A phenylalanine on a helical face, surrounded largely by polar residues, marked the site studied on a DUF552 domain-containing protein from a Candidatus Aenigmatarchaeota archaeon. The binder was a nanobody. All structures and outcomes were computed by modelling, and none was measured in an assay.

Target sequence: MALRDFLPRKKEEVGEEEIKVIDEERVKEEEKIKIKIEKLVKSEDVDKIIRFARQMVVIVKTQELQKKDFGYMQTLIEKLKRNCKQNKIDIVGTQDGYLILAPSFVEIARE

Starting nanobody: QVKLQQSGGGLVQPGGSLRLSCAASESIEDMHSVGWYRQAPGNQRELVATILIGGLTFYADSVKGRFTISRDNAKNTVYLQMNNLEPGDTAVYYCNLGKGPDYPSGDGYWGQGTQVTVSS

Predicted structure:
Amino acid sequence: MALRDFLPRKKEEVGEEEIKVIDEERVKEEEKIKIKIEKLVKSEDVDKIIRFARQMVVIVKTQELQKKDFGYMQTLIEKLKRNCKQNKIDIVGTQDGYLILAPSFVEIARE
Amino acid sequence: QVKLQQSGGGLVQPGGSLRLSCAASESIEDMHSVGWYRQAPGNQRELVATILIGGLTFYADSVKGRFTISRDNAKNTVYLQMNNLEPGDTAVYYCNLGKGPDYPSGDGYWGQGTQVTVSS
Repeated sequence: MALRDFLPRKKEEVGEEEIKVIDEERVKEEEKIKIKIEKLVKSEDVDKIIRFARQMVVIVKTQELQKKDFGYMQTLIEKLKRNCKQNKIDIVGTQDGYLILAPSFVEIARE
Repeated sequence: QVKLQQSGGGLVQPGGSLRLSCAASESIEDMHSVGWYRQAPGNQRELVATILIGGLTFYADSVKGRFTISRDNAKNTVYLQMNNLEPGDTAVYYCNLGKGPDYPSGDGYWGQGTQVTVSS
């Protein structure tokens, strides 16, 4: 009876530290930040781009569509923007004709 | 109601340069589009250059490589740098701000217009 009362409680502290270390190491080793490069040419590309952009950064080339049909590009960009808002995806265009889409756990720093 | 005040423009010889400015009474940072249109006598108004969704930039084929659109969000101002001007660039130039996705690019807020004349 008396000997039990002097034993330290080990399981909670050791278990929590070991779990944290293992989880952090597994996350670092298994989850590189992914960037996907896509083209925006047709309406079906919007759905594909959104599926990727929920989980990773997507860089979208628009240069071909800009040359081919600017009005259609605006329609597809409107569809993209609406879907990004619904899915908490951040989106910005660049002067060189790319769109950058970032999932909710990634922030596009501006400036 | 956003007010747009244009400045710049004037008469220039072929090969010359001009810079147009368009100052807005409110923030332009969150506009869906900011852009420049032009209209020559007897013609329809045509898109010259636009910035979509905060950065995606488009130019009409006739001005690519010669014109540069830019903006300064801190000053709520849109610019059009026009280099190597040609007589075919003679027109009244209008700035335009599109507020949301439901506006056609030509239906937003409009500046008063600035005459650009390129003549030898």

Numbering is sequential along each chain, not by an antibody scheme, and all mutations were in the nanobody. The site comprised helical target residues, including F70, Q74, I77, E78 and K81, and a strand and loop region from I91 to L99. The starting design, which met it mainly through CDR2, served as the first lead.

## Mutant 1: T57->H

T57->H in CDR2 was predicted to diminish binding. The threonine had rested against target Q95, and the mutant could not be placed reliably. An imidazole ring may fit poorly beside this target loop.

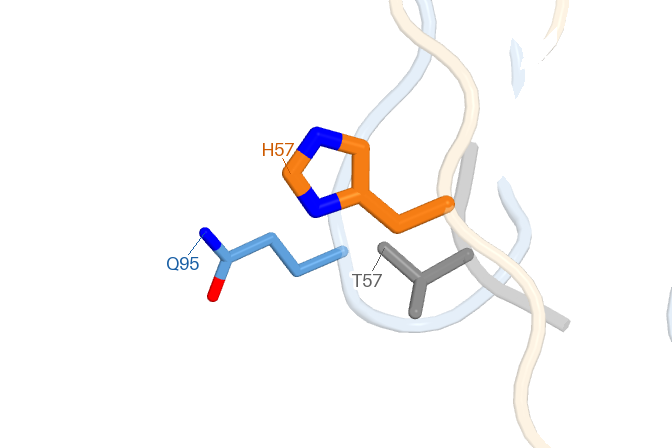
T57->H near target Q95, with the old side chain gray, the new one orange and target residues blue. Here and below, any dashes link polar atoms that lie close in one sampled model; the description keeps to bonds found in a majority of the models.

## Mutant 2: T50->L and S105->K

T50->L in CDR2 with S105->K in CDR3 was predicted to be neutral, and neither was kept. Leucine touched target F70 as threonine had, while position 105 formed no lasting contact with either side chain.

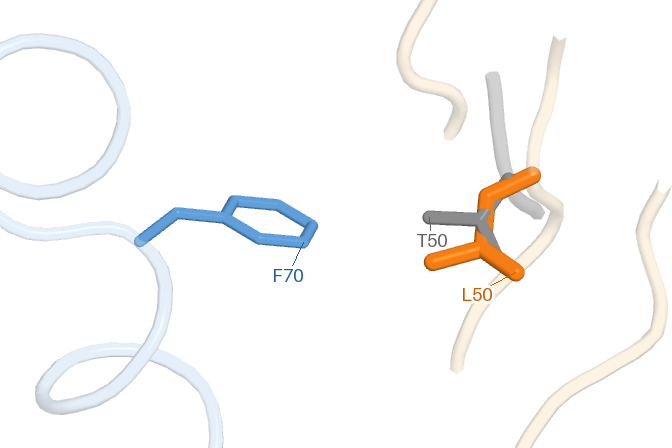
T50->L beside target F70.

## Mutant 3: T57->I and D102->G

The mutant carrying T57->I and, in CDR3, D102->G was predicted to bind more weakly. T57 had touched target Q95, whereas D102 had no stable partner. The mutant's placement was too uncertain for contacts to explain the loss.

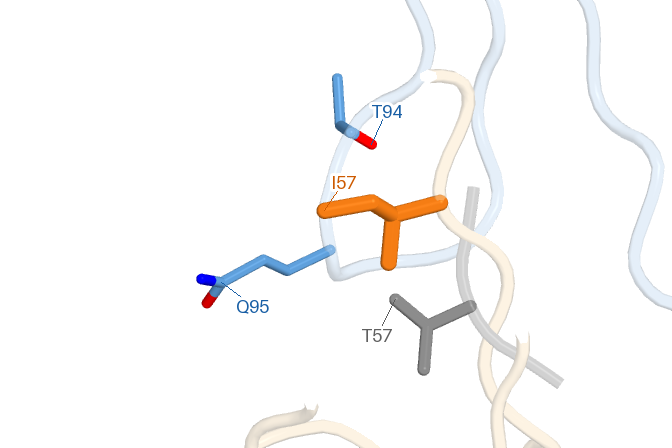
T57->I near target T94 and Q95.

## Mutant 4: G55->P and F58->I

Together, G55->P and F58->I in CDR2 were predicted to be deleterious. G55 had shared a backbone hydrogen bond with target Q95, and F58 had lain against target Q66 and F70. No dependable binding geometry emerged. Proline restricts the backbone and lacks an amide hydrogen, so it may have disturbed the loop, but it was not tested alone.

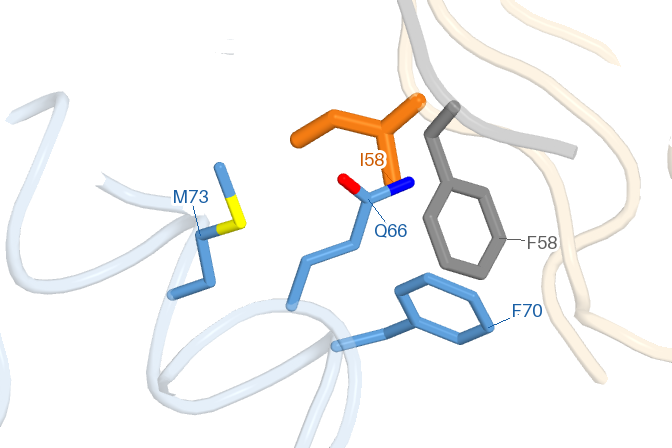
F58->I with target Q66, F70 and M73.

## Mutant 5: L52->N

L52->N in CDR2 was predicted to diminish binding. The leucine had leaned on target Q74, and with asparagine the complex was poorly defined. This single mutation suggested that nonpolar bulk suited the helical face better than a small amide.

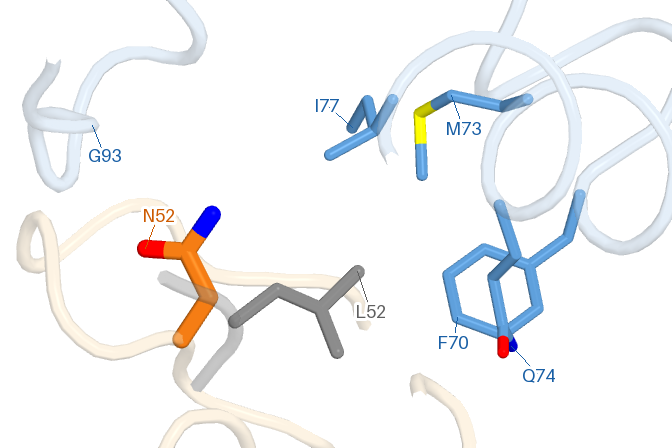
L52->N, overlaid on the earlier pose, with target F70, Q74 and I77.

## Mutant 6: L52->Q and L56->W

Combining L52->Q with L56->W in CDR2 was predicted to be deleterious. L52 had contacted target Q74, and L56 had nestled against target G93, G97 and L99. The model found no convincing arrangement for the mutant. Added polarity at 52, crowding at 56 or both could have been responsible.

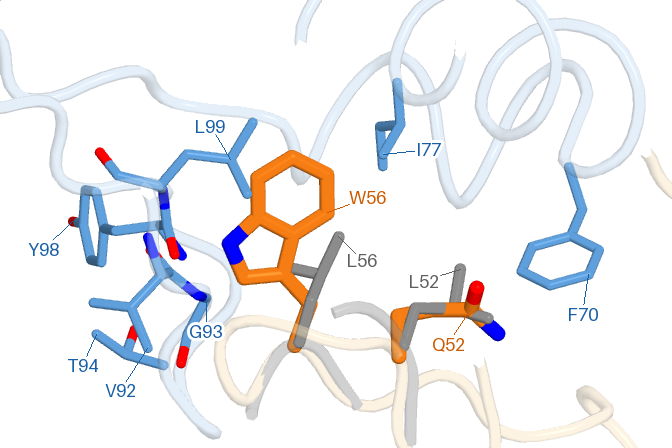
L56->W and L52->Q, overlaid on the earlier pose, with target F70, I77, G93 and L99.

## Mutant 7: H32->N and G54->V

With H32->N in CDR1 and G54->V in CDR2, the nanobody was predicted to bind more tightly, and it became the current lead. H32 had hydrogen-bonded to target E78 and K81, whereas asparagine only grazed E78. G54 had skimmed target V92 and G93, but valine pressed against target K81 and formed a backbone hydrogen bond with G93. The backbone bonds from binder I53 to target G93 and binder G55 to target Q95 disappeared. The new packing and rearranged strand pairing plausibly outweighed these losses, although neither mutation was isolated.

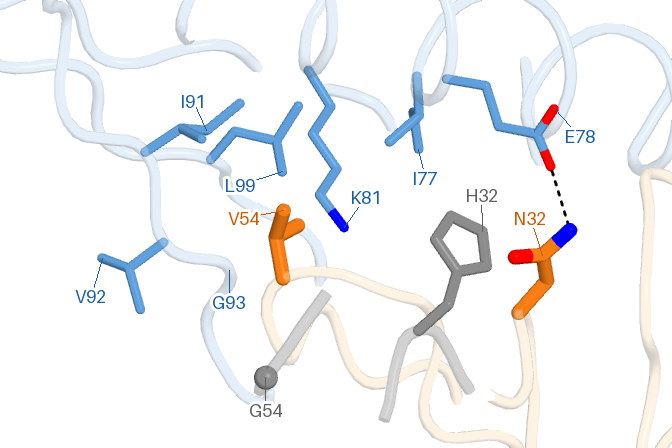
G54->V and H32->N with target E78, K81, V92 and G93.

## Mutant 8: T57->I and F58->I

T57->I with F58->I was predicted to boost binding, and both were carried forward. Position 57 retained the current lead's backbone hydrogen bond to target T94 and its contact with Q95. Position 58 still met target Q66 and F70. Unchanged partners left the gain unexplained, though isoleucine generally favors an extended backbone. Both mutations had appeared in unfavorable pairs, so their effects probably depended on the surrounding sequence.

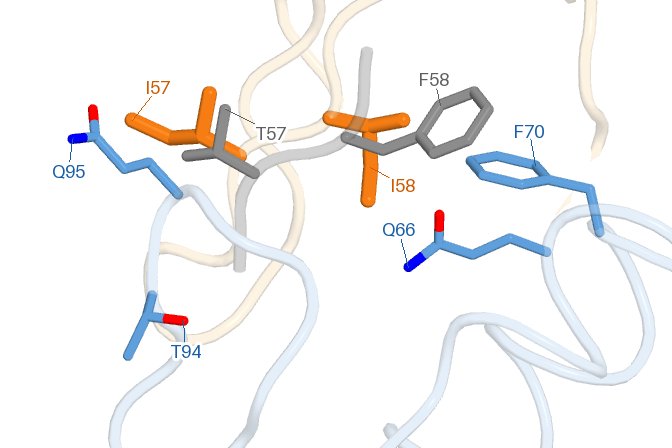
T57->I and F58->I with target Q66, F70, T94 and Q95.

## Mutant 9: L56->A and D102->N

The L56->A, D102->N mutant was predicted to bind more weakly. Alanine kept target G93 but no longer reached G97 or L99. Position 102 exchanged a hydrogen bond involving backbone, made with target Q74, for one with target T75. Binder I53 moved from target I77 and E78 to K81, while binder V54 gained target I77 and binder I57 gained a backbone bond with target D96. These additions apparently did not offset the lost packing.

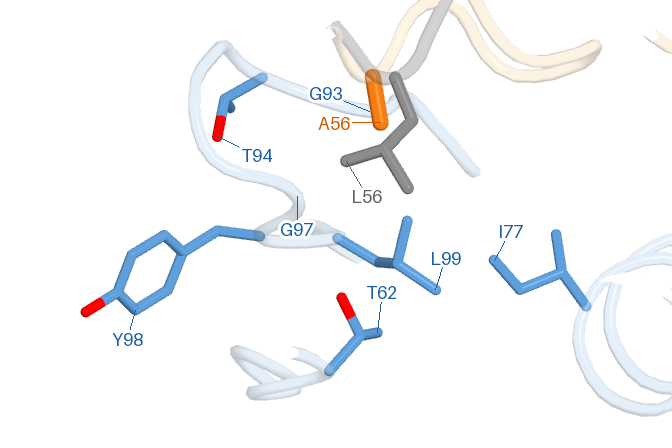
L56->A with target G93, G97 and L99.

## Mutant 10: L56->I and Y59->V

L56->I with Y59->V, both in CDR2, was predicted to diminish binding sharply. Isoleucine retained target G93 and L99 but missed G97, and valine lost the tyrosine's faint contact with target Q95. Binder Y103 also left target F70, while binder I53 gained target K81. Side-chain shape at 56 may have mattered as well as hydrophobicity, but the change at 59 could also have contributed.

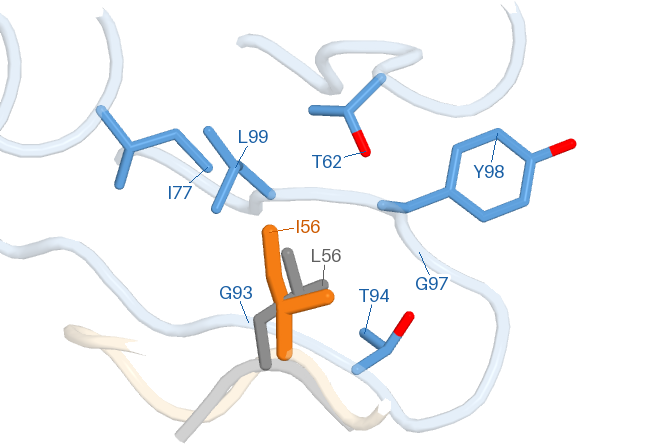
L56->I with target G93, G97 and L99.

## Mutant 11: G55->D

G55->D was predicted to be beneficial and joined the current lead. Like glycine, aspartate only brushed target G93 and T94, so no new contact accounted for the gain. Aspartate is common in tight turns and may have steadied CDR2.

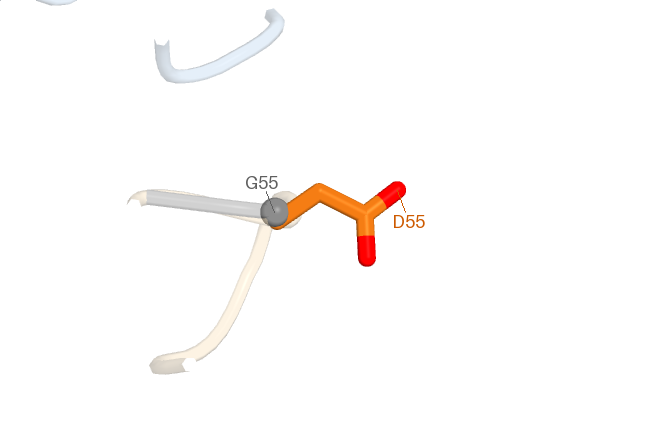
G55->D, with no target residue near enough to be drawn.

## Mutant 12: D102->G and D107->L

The CDR3 pair D102->G and D107->L was predicted to boost binding and was adopted. Glycine gave up the hydrogen bond to target Q74 and lay only loosely against G71 and Q74. Position 107 had no persistent target contact before or after. Framework L47 gained target F70 and binder V54 gained target V92, while binder P101 lost target T75. The benefit may have been indirect, arising from better seating or from removing negative charge.

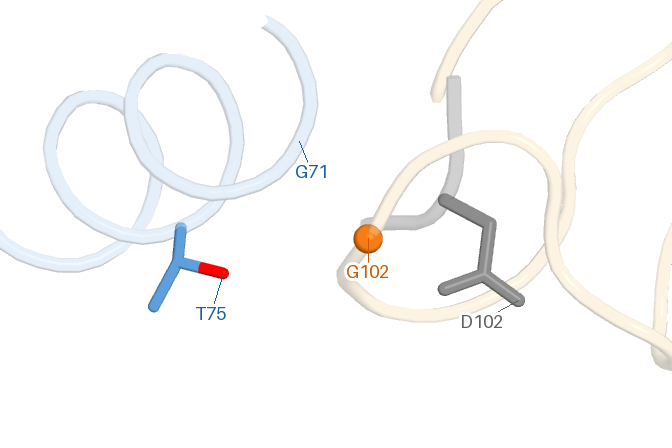
D102->G near target G71 and T75.

## Mutant 13: L56->N and P101->K

L56->N with P101->K in CDR3 was predicted to be strongly deleterious. L56 had covered target G93, G97 and L99, whereas P101 had been marginal at target E78. The mutant's position on the target was unresolved. An amide probably replaced leucine's packing poorly, and removing proline may also have loosened CDR3.

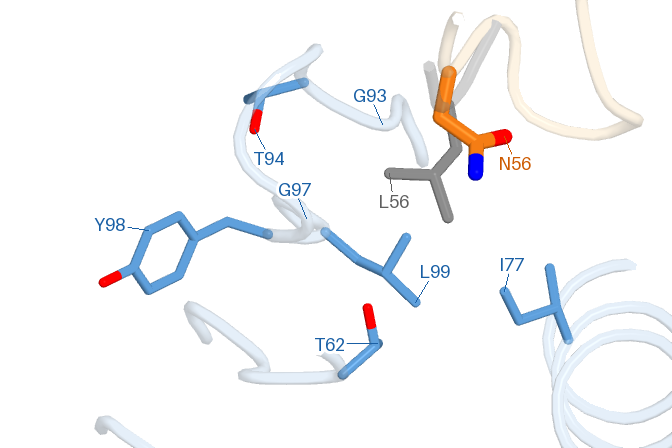
L56->N with target G93, G97 and L99.

## Mutant 14: V54->G and I57->T

After the reversions V54->G and I57->T, the nanobody was predicted to bind much more weakly. Glycine lost valine's packing on target K81, I91 and V92 and its backbone bond with G93. Threonine held neither target T94 nor Q95. The binder shifted, with its I53 and D55 now bonding to the target G93 backbone and I53 reaching target I91. Binder L52 left target Q74, and I53 left target E78. The two branched, nonpolar residues may together have held a more favorable alignment along the strand.

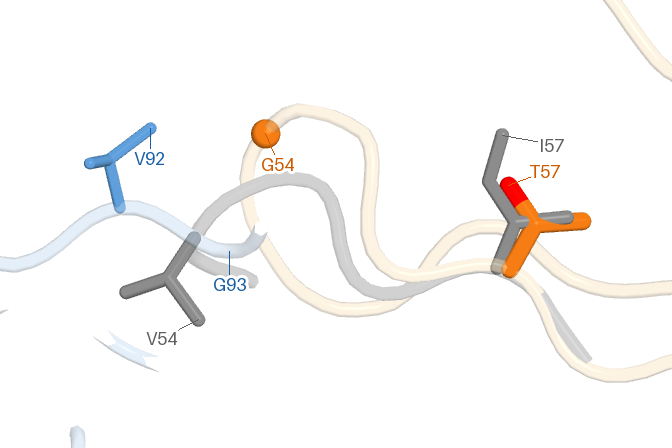
V54->G and I57->T near target V92 and G93, with the old binder overlaid on the new pose.

## Mutant 15: I57->N and Y103->T

I57->N with Y103->T in CDR3 was predicted to be neutral, and the current lead was retained. Asparagine preserved the backbone bond to target T94 and the contact with Q95. Position 103 stayed at the fringe of target Q74, and binder S105 gained target F70. In this background, position 57 did not appear to require a nonpolar side chain.

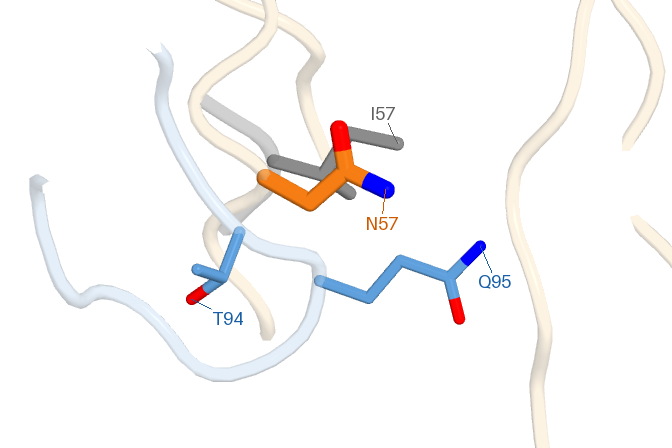
I57->N with target T94 and Q95.

## Mutant 16: L52->S and L56->S

Introducing L52->S and L56->S was predicted to diminish binding greatly. L52 had spanned target F70 and Q74, and L56 had engaged target G93, G97 and L99. No credible complex was obtained, probably because small, polar serines could not cover these surfaces.

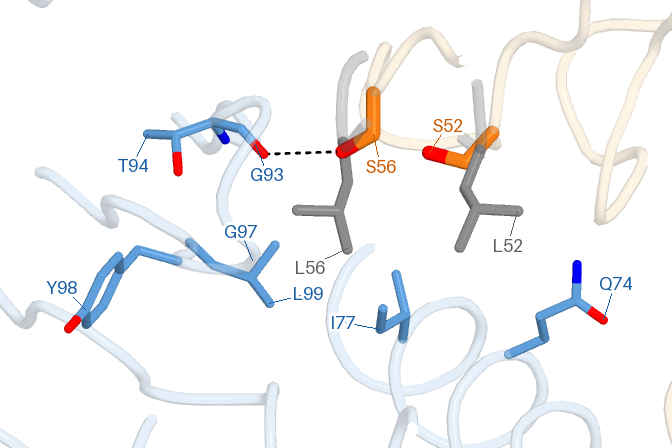
L56->S and L52->S with target Q74, I77, G93 and L99.

## Mutant 17: L52->R and D55->E

The L52->R, D55->E mutant was predicted to bind far more weakly. Arginine still touched target F70 but replaced packing on Q74 with a hydrogen bond. Glutamate remained peripheral, near target V92 and G93 instead of G93 and T94, and binder V54 lost target V92. Partly burying a charge at 52 may have been costly, as may lengthening the side chain at 55.

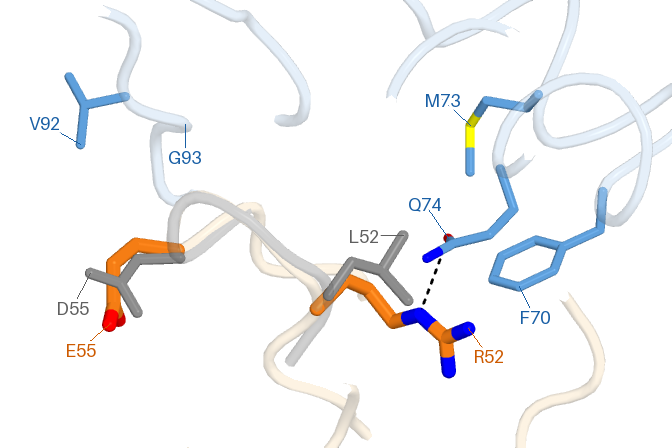
L52->R and D55->E with target F70, Q74, V92 and G93.

## Mutant 18: I58->M and G102->S

I58->M with G102->S was predicted to be markedly deleterious. Methionine kept target Q66 and F70 and added M73. Serine replaced glycine's light contacts with a hydrogen bond, involving backbone, to target Q74. The contacts did not explain the loss, and additional ones were evidently no guarantee of a better prediction.

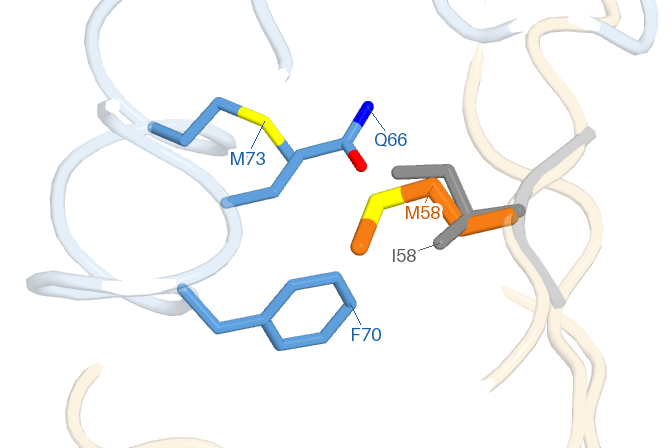
I58->M with target Q66, F70 and M73.

## The best design and the target's preferences

Mutant 12 was the best overall, carrying H32->N, G54->V, G55->D, T57->I, F58->I, D102->G and D107->L. It was predicted to bind far more tightly than the starting design, although its modelled interface was only moderately certain.

Final nanobody: QVKLQQSGGGLVQPGGSLRLSCAASESIEDMNSVGWYRQAPGNQRELVATILIVDLIIYADSVKGRFTISRDNAKNTVYLQMNNLEPGDTAVYYCNLGKGPGYPSGLGYWGQGTQVTVSS

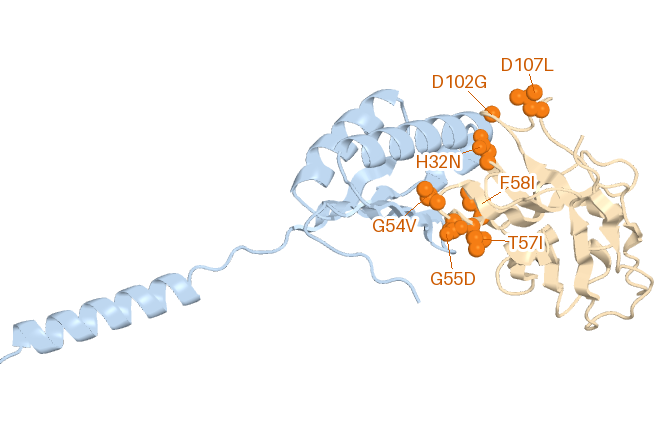
The final complex, with the target pale blue, the binder pale orange and side chains that differ from the start as orange spheres.

The predictions favored a largely aliphatic CDR2 bridging the target's helix and strand. Binder L47, L52 and I58 gathered around target F70, I53 covered target I77, E78 and K81, and N32 hydrogen-bonded to target E78 in the final model. Along the strand, binder V54 packed on target K81, I91 and V92, and L56 fitted target G93, G97 and L99. The backbones of binder positions 54 and 57 paired with target G93 and T94. Isoleucine or asparagine served at 57, aspartate was preferred to glycine at 55, and glycine at 102 accompanied leucine at 107 in the best CDR3.

The predictions argued against polar or charged residues at 52, histidine at 57 and any tested replacement of L56, although L56 was never mutated alone. Mutants with proline or glutamate at 55, or methionine at 58, also fared poorly, each alongside a second mutation. Overall, they favored well-fitted nonpolar side chains and backbone pairing with the target strand over added hydrogen bonds to the helix.